# Designing a Minibinder Against an HsdR N-Terminal Domain

The target was the N-terminal domain-containing protein of a type I restriction enzyme, HsdR, from *Ornithobacterium rhinotracheale*; the chain shown may be one domain of it. HsdR is the subunit that cuts DNA in type I restriction systems.

Target sequence: MLTPEEWVRQHVLQFLVRSLNYRPESIGTEIPVKINGLPQRADCIVYQKAQPFILCECKKPEVKITQKTMNQILRYNQEICAPWIYLTNGIQHIVAQWHDGEIQFQPFLPENSI

The site combined three surfaces. One was an exposed strand, Q92 to V95, with G90 and I91 just before it. Another was a greasy patch made by M70, I94, I103 and F105, with P107 at its edge. The third was a polar rim that included K64 and Q67.

The binder was a 78-residue minibinder.

Starting binder sequence: MPLIELRDKDGNVFGWLSGEDEKVTEEDIESFMEIFKDFEPSPEAFRDLLLNALKNVESEGNKRLTELVKKAIEKVLQ

Its second strand (F14, W16, L17) ran beside the target's H93, while its first helix (E27 to F39) lay across the greasy patch and the rim. Every structure and every binding outcome described here came from computation, and none was tested at the bench. Each design was compared with the working design, meaning the best one so far.

## L17I

L17 sat on the binder's second strand and packed against the target's Q92. The replacement exchanged one greasy side chain for another of the same size.

Assessed with L17I, the binder was predicted to outperform the starting design, and I17 was carried forward. I17 still packed on Q92, while the neighboring S18 lost a hydrogen bond to the backbone of G90. The contacts did not explain the gain.

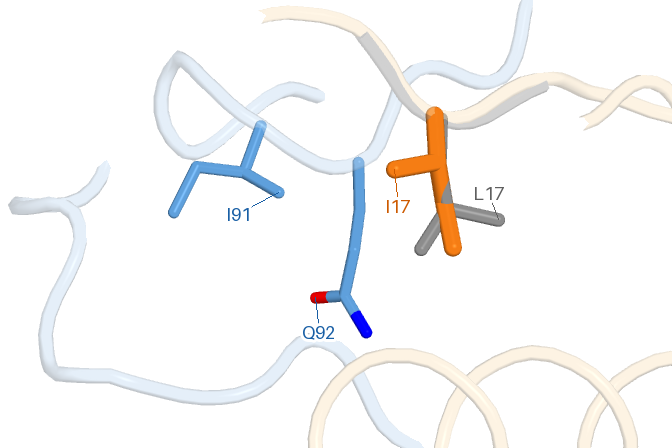
Close-up of L17I, with the old side chain in gray, the new one in orange and the target's I91 and Q92 in blue. Each close-up shows one of several predicted models, with close polar atoms joined by dashes; the text counts only contacts that most of the models share.

## W16A and S31N

W16, on the second strand, packed on the target's H93, V95 and P107 and paired with H93 backbone to backbone. S31, on the first helix, hydrogen-bonded to Q92. This design replaced them with alanine and asparagine.

With both in place, the binder was predicted to underperform the working design by a wide margin, so neither was kept. The model gave no reliable placement from which to read new contacts. Alanine removes a large aromatic surface, which probably hurt, but the pair was not separated.

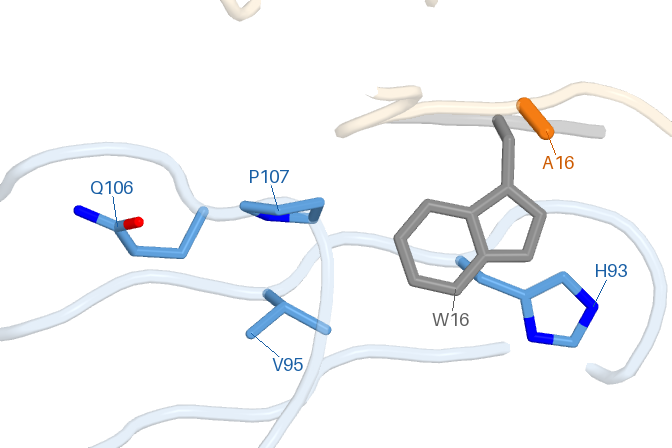
Close-up of W16A near the target's H93, V95, Q106 and P107.

## F39Y and P43K

F39, late in the first helix, packed on the target's I103 and F105. P43, in the second helix, had no lasting contact with the target. The replacements were tyrosine and lysine.

Predicted affinity for the target increased relative to the working design, and both changes were carried forward. Y39 packed on the same two residues, and K43 still touched nothing consistently. Tyrosine keeps the aromatic ring and adds a polar group, which may suit the edge of a greasy patch, though P43K could have contributed.

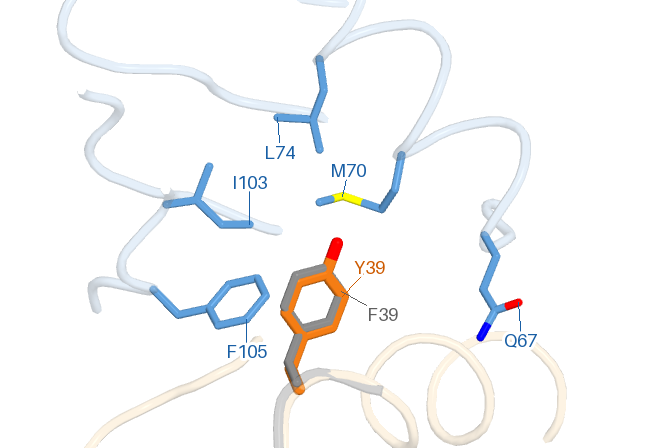
Close-up of F39Y near the target's Q67, M70, L74, I103 and F105.

## E27L and D28K

These neighbors opened the first helix. E27 packed on the target's K64. D28 formed a salt bridge with K64, and its backbone hydrogen-bonded to Q92. The design put leucine at 27 and lysine at 28.

The double variant looked like a much worse binder than the working design in the predictions, and it was dropped. No trustworthy pose emerged. The likely reason is charge: both acids facing K64 were gone, and one had become a second positive charge. The two effects could not be divided.

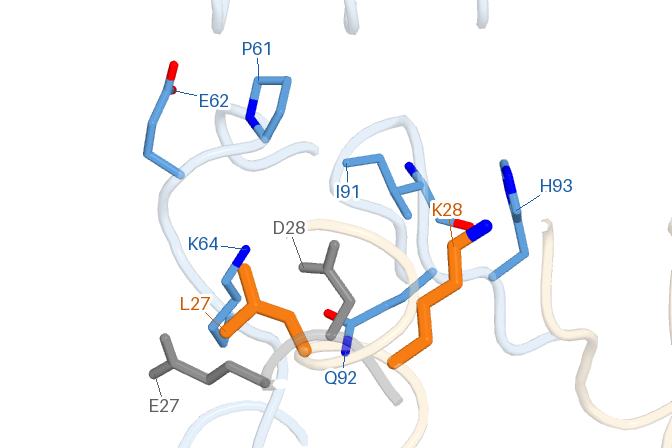
Close-up of D28K and E27L, laid onto the earlier design's pose, near the target's P61, E62, K64, I91, Q92 and H93.

## E27W

Here E27 was changed alone. In the working design it still packed on K64, and the replacement was a large aromatic.

Assessed with E27W, the binder was predicted to fall far below the working design, which stayed as it was. Again, the modelled complex was too uncertain to give contacts. Since this was a single replacement, the predicted loss belonged to position 27, plausibly because tryptophan gave up the negative charge near K64 and added bulk.

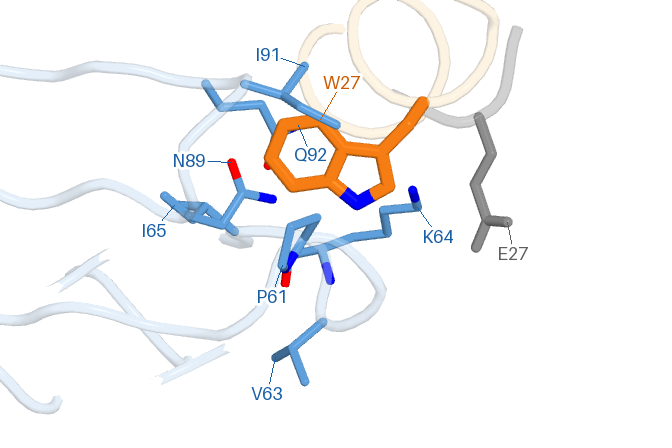
Close-up of E27W, laid onto the earlier design's pose, near the target's P61, V63, K64, I65, N89, I91 and Q92.

## F32L and I35V

Both residues lay on the first helix, facing the target. F32 packed on Q92, H93 and I94; I35 packed on I65, T66 and I94. Each was replaced by a smaller greasy residue.

With the pair in place, the binder was predicted to outbind the working design, and both were carried forward. L32 kept only I94, while V35 held its contacts and added M70. Elsewhere, the side chains of S18 and S31 gained hydrogen bonds to the backbones of G90 and I65, and D28 no longer packed on K64. Trimming bulk without losing greasy character may have suited this surface.

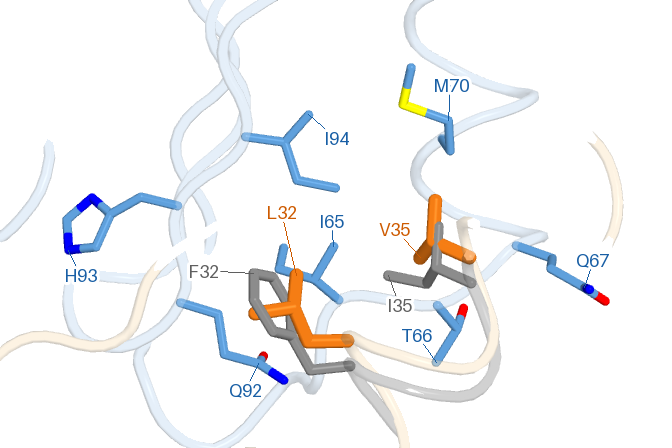
Close-up of I35V and F32L near the target's I65, T66, Q67, M70, Q92, H93 and I94.

## E20P and T66A

E20 sat in a binder loop and the binder's own T66 in its third helix. Neither had a steady contact with the target. The replacements were proline and alanine.

Predicted affinity was maintained relative to the working design, so nothing was carried forward. Neither new residue made a lasting contact, which fits positions away from the interface.

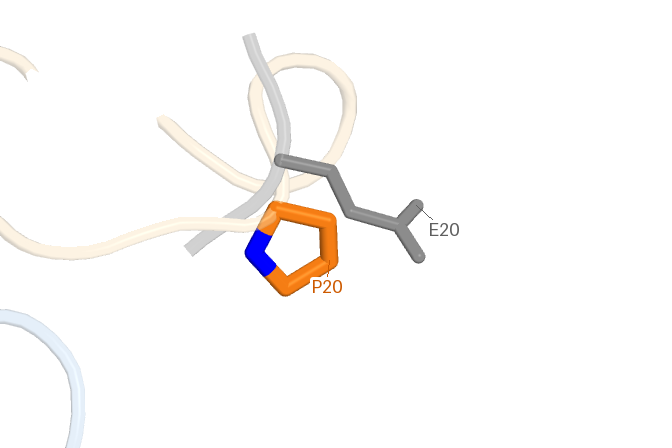
Close-up of E20P, with no target residue near enough to be drawn.

## S18M and D28L

S18, in a loop, hydrogen-bonded to the backbone of G90 and to H93, and paired with I91 backbone to backbone. D28 held its salt bridge with K64, packed on I91 and hydrogen-bonded to Q92 through its own backbone. Both became greasy residues.

This variant looked like a far worse binder than the working design by prediction, and it was set aside. No dependable pose was available. Methionine and leucine cannot replace the polar and charged side-chain interactions, a probable cause, though the two losses were not separated.

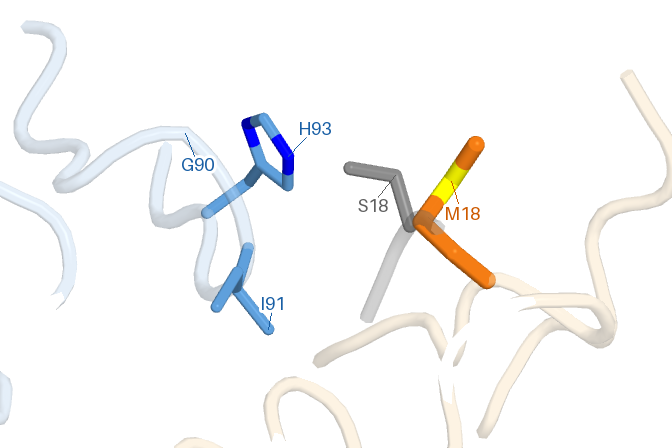
Close-up of S18M, laid onto the earlier design's pose, near the target's G90, I91 and H93.

## I17L and L32F

This design restored the starting residues at two positions. I17 packed on Q92, and L32 packed on I94.

Assessed with both replacements, the binder was predicted to underperform the working design, which was retained. L17 kept Q92, and F32 regained Q92 and H93 alongside I94. Meanwhile, S31 lost its hydrogen bond to the backbone of I65, and V35 stopped packing on I94. More contact at position 32 did not bring a better prediction; the larger ring may have cost its neighbors.

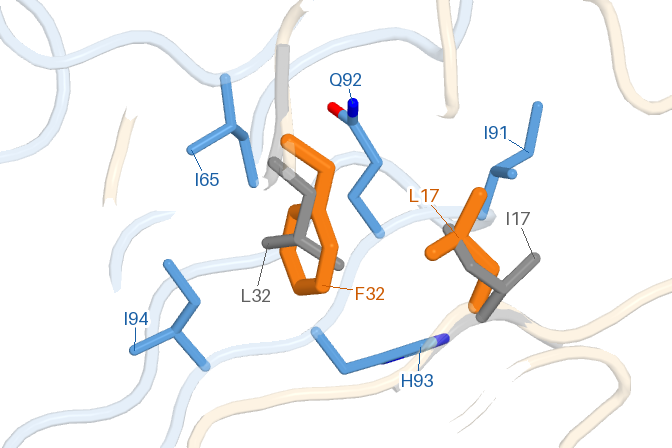
Close-up of L32F and I17L near the target's I65, I91, Q92, H93 and I94.

## S18H and L32Y

S18 still had its hydrogen bonds to G90, I91 and H93, and L32 its packing on I94. The replacements were histidine and tyrosine, both larger and aromatic.

With these in place, the binder was predicted to underperform the working design badly, and neither was kept. H18 retained only the backbone pairing with I91. Y32 packed on Q92, H93 and I94 and hydrogen-bonded to the backbone of H93, while I17 picked up I91. The added contacts did not offset whatever was lost, and size at either position may have been the problem.

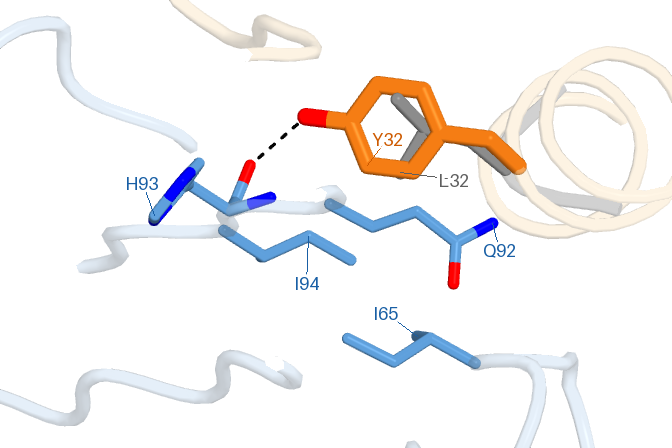
Close-up of L32Y near the target's I65, Q92, H93 and I94.

## V13T and Y39K

V13, in a loop, packed on P107. Y39 packed on I103 and F105. The design tried threonine and lysine.

Predicted affinity decreased relative to the working design, so both were rejected. T13 still packed on P107, but K39 kept only F105. A charged, non-aromatic chain is a poor match for I103 and F105, which probably mattered, although V13T was not ruled out.

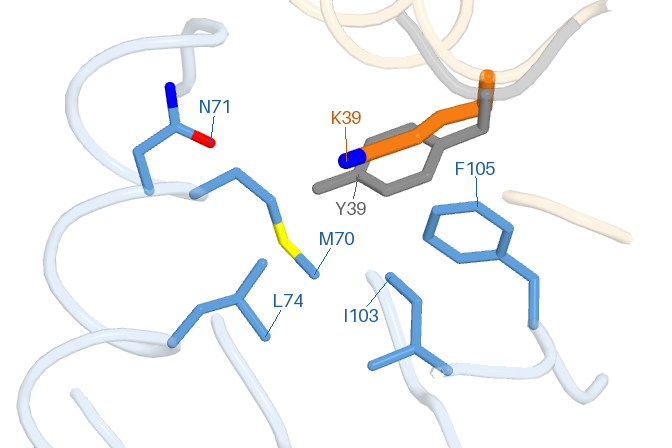
Close-up of Y39K near the target's M70, N71, L74, I103 and F105.

## F14Y and E40L

F14, on the second strand, packed on F105. E40, in a loop, had no steady target contact. They became tyrosine and leucine.

The variant looked like a better binder than the working design in the predictions, and both replacements were carried forward. Y14 still packed on F105, L40 made no lasting contact, and I17 lost its packing on Q92. Tyrosine preserved the aromatic ring, but the contacts did not explain the improvement or show which replacement earned it.

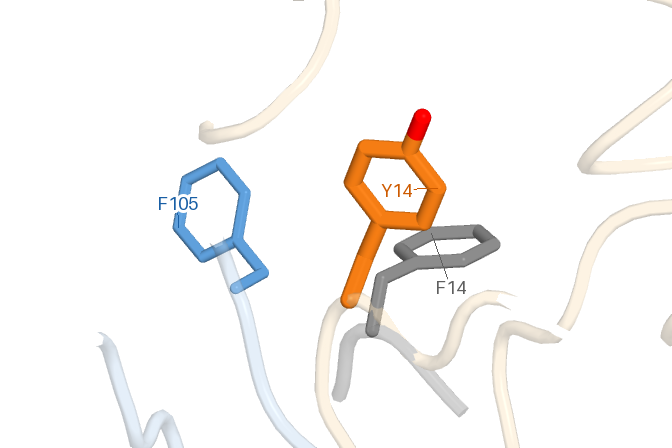
Close-up of F14Y near the target's F105.

## S18W and S31N

S18 now paired with I91 through the backbone and hydrogen-bonded to H93. S31 hydrogen-bonded to Q92 and, through its side chain, to the backbone of I65. The replacements were tryptophan and asparagine.

Assessed with both, the binder was predicted to underperform the working design, which stood. W18 kept the I91 pairing and packed on H93. N31 packed on K64 and T66 without either earlier hydrogen bond, and I17 gained I91 and Q92. Exchanging small polar residues for bulkier ones probably cost more than the new packing returned.

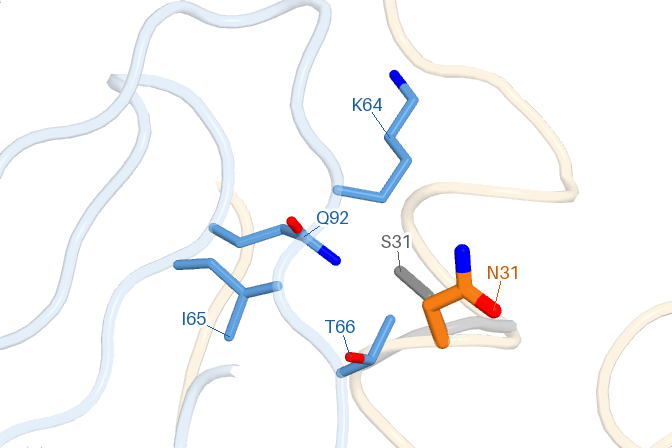
Close-up of S31N near the target's K64, I65, T66 and Q92.

## G15I and L32K

G15, on the second strand, only grazed H93. L32 packed on I94. The design placed isoleucine at 15 and lysine at 32.

With both in place, the binder was predicted to underperform the working design heavily, and they were discarded. The modelled placement was not reliable. Lysine puts a charge against greasy I94, and isoleucine adds bulk where there was none; either could have been responsible.

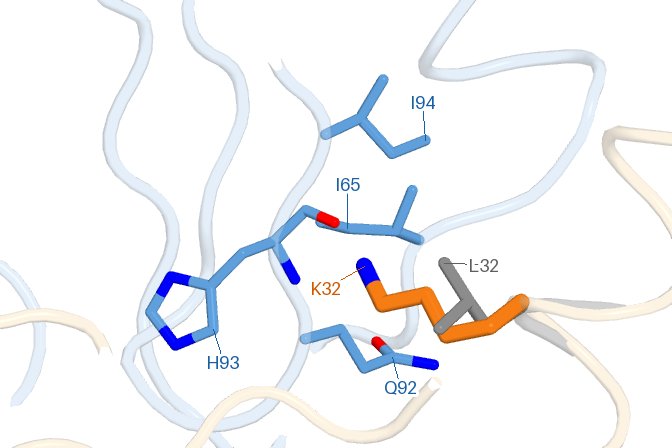
Close-up of L32K, laid onto the earlier design's pose, near the target's I65, Q92, H93 and I94.

## I17L and D38K

I17 lightly touched I91 and Q92, and D38, on the first helix, lightly touched Q67. Leucine and lysine replaced them.

Predicted affinity was maintained relative to the working design, which was left alone. L17 brushed I91, Q92 and H93, and K38 packed on Q67. In exchange, the backbone hydrogen bond from E34 to Q67 and the packing of V35 on I94 disappeared. These gains and losses may have balanced.

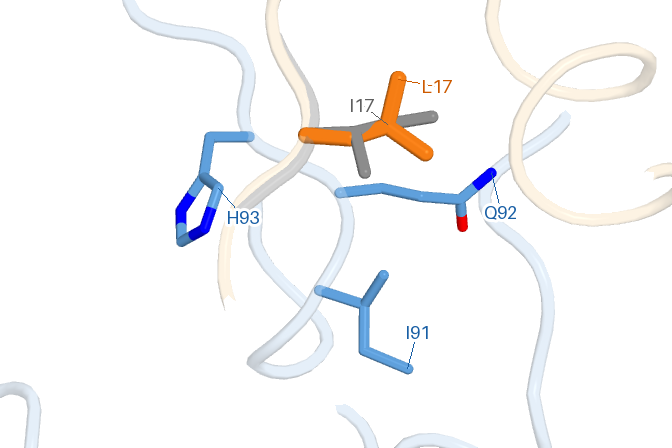
Close-up of I17L near the target's I91, Q92 and H93.

## G15M

G15 was now changed alone, from a residue with no side chain to a long, greasy one.

The variant looked like a far worse binder than the working design by prediction, and it was not kept. M15 packed on I94, D28 on K64 and L32 on Q92. However, V35 lost M70 and I94, and E34 lost its backbone hydrogen bond to Q67. The added bulk probably displaced better packing.

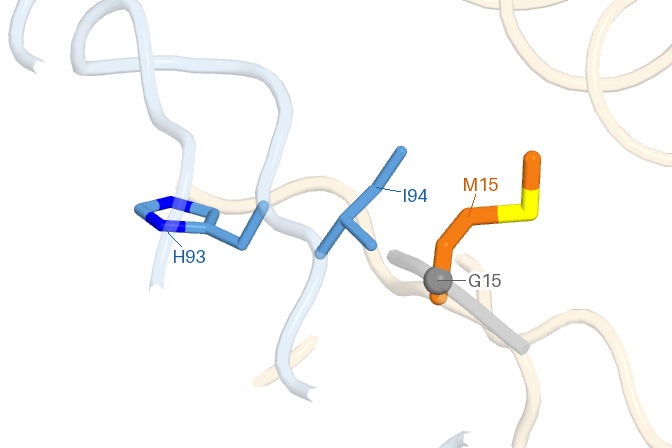
Close-up of G15M near the target's H93 and I94.

## V13A and S31I

V13 packed on P107, and S31 hydrogen-bonded to Q92 and to the backbone of I65. Alanine and isoleucine took their places.

Assessed with these replacements, the binder was predicted to underperform the working design, so neither was adopted. A13 still packed on P107. I31 packed on K64 and T66 but lost both hydrogen bonds, which its greasy side chain cannot make. I17 gained I91 and Q92, and L32 gained Q92, while E34 lost its bond to Q67 and V35 its packing on I65.

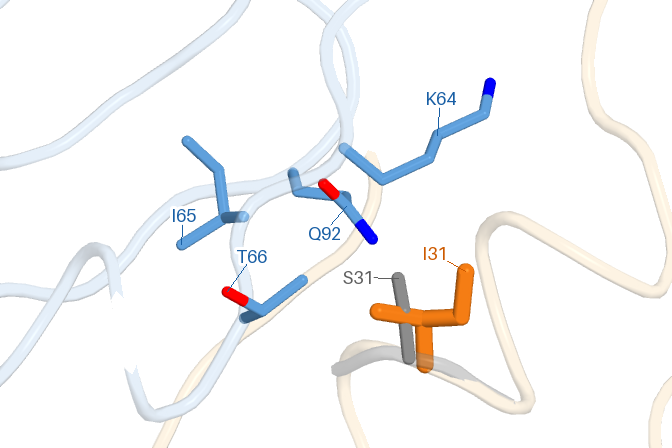
Close-up of S31I near the target's K64, I65, T66 and Q92.

## The final design

The best design overall was the one reached with F14Y and E40L. It also carried L17I, F39Y, P43K, F32L and I35V, and it was predicted to bind far better than the start.

Final binder sequence: MPLIELRDKDGNVYGWISGEDEKVTEEDIESLMEVFKDYLPSKEAFRDLLLNALKNVESEGNKRLTELVKKAIEKVLQ

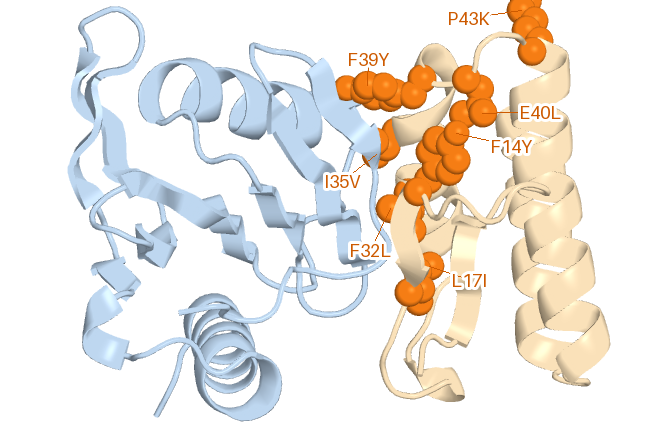
The whole final complex, with the target in pale blue, the binder in pale orange and the side chains that differ from the start as orange spheres.

## What this target wants from a binder

The predictions favored aromatic residues at 14 and 39, against F105 and I103. Tyrosine served at both, though each tyrosine arrived with a second replacement. W16 covered H93, V95 and P107 and is best kept, although its loss was only modelled alongside S31N.

On the helix, position 32 favored a modest greasy residue: phenylalanine, tyrosine and lysine all came in designs that fared worse, each with a partner. V35 suited the surface around I65, T66, M70 and I94. Position 17 accepted isoleucine or leucine, with only a weak preference.

The rim favored acids facing K64. The case was firmest at E27, where tryptophan failed alone in the predictions; at D28, every loss was shared. Small, polar serines looked right at 18 and 31, again from paired replacements.

The clearest thing to avoid was bulk at G15, since methionine alone was predicted to be very harmful. More broadly, extra contacts did not guarantee a better prediction: several larger side chains gained packing while the design as a whole fared worse.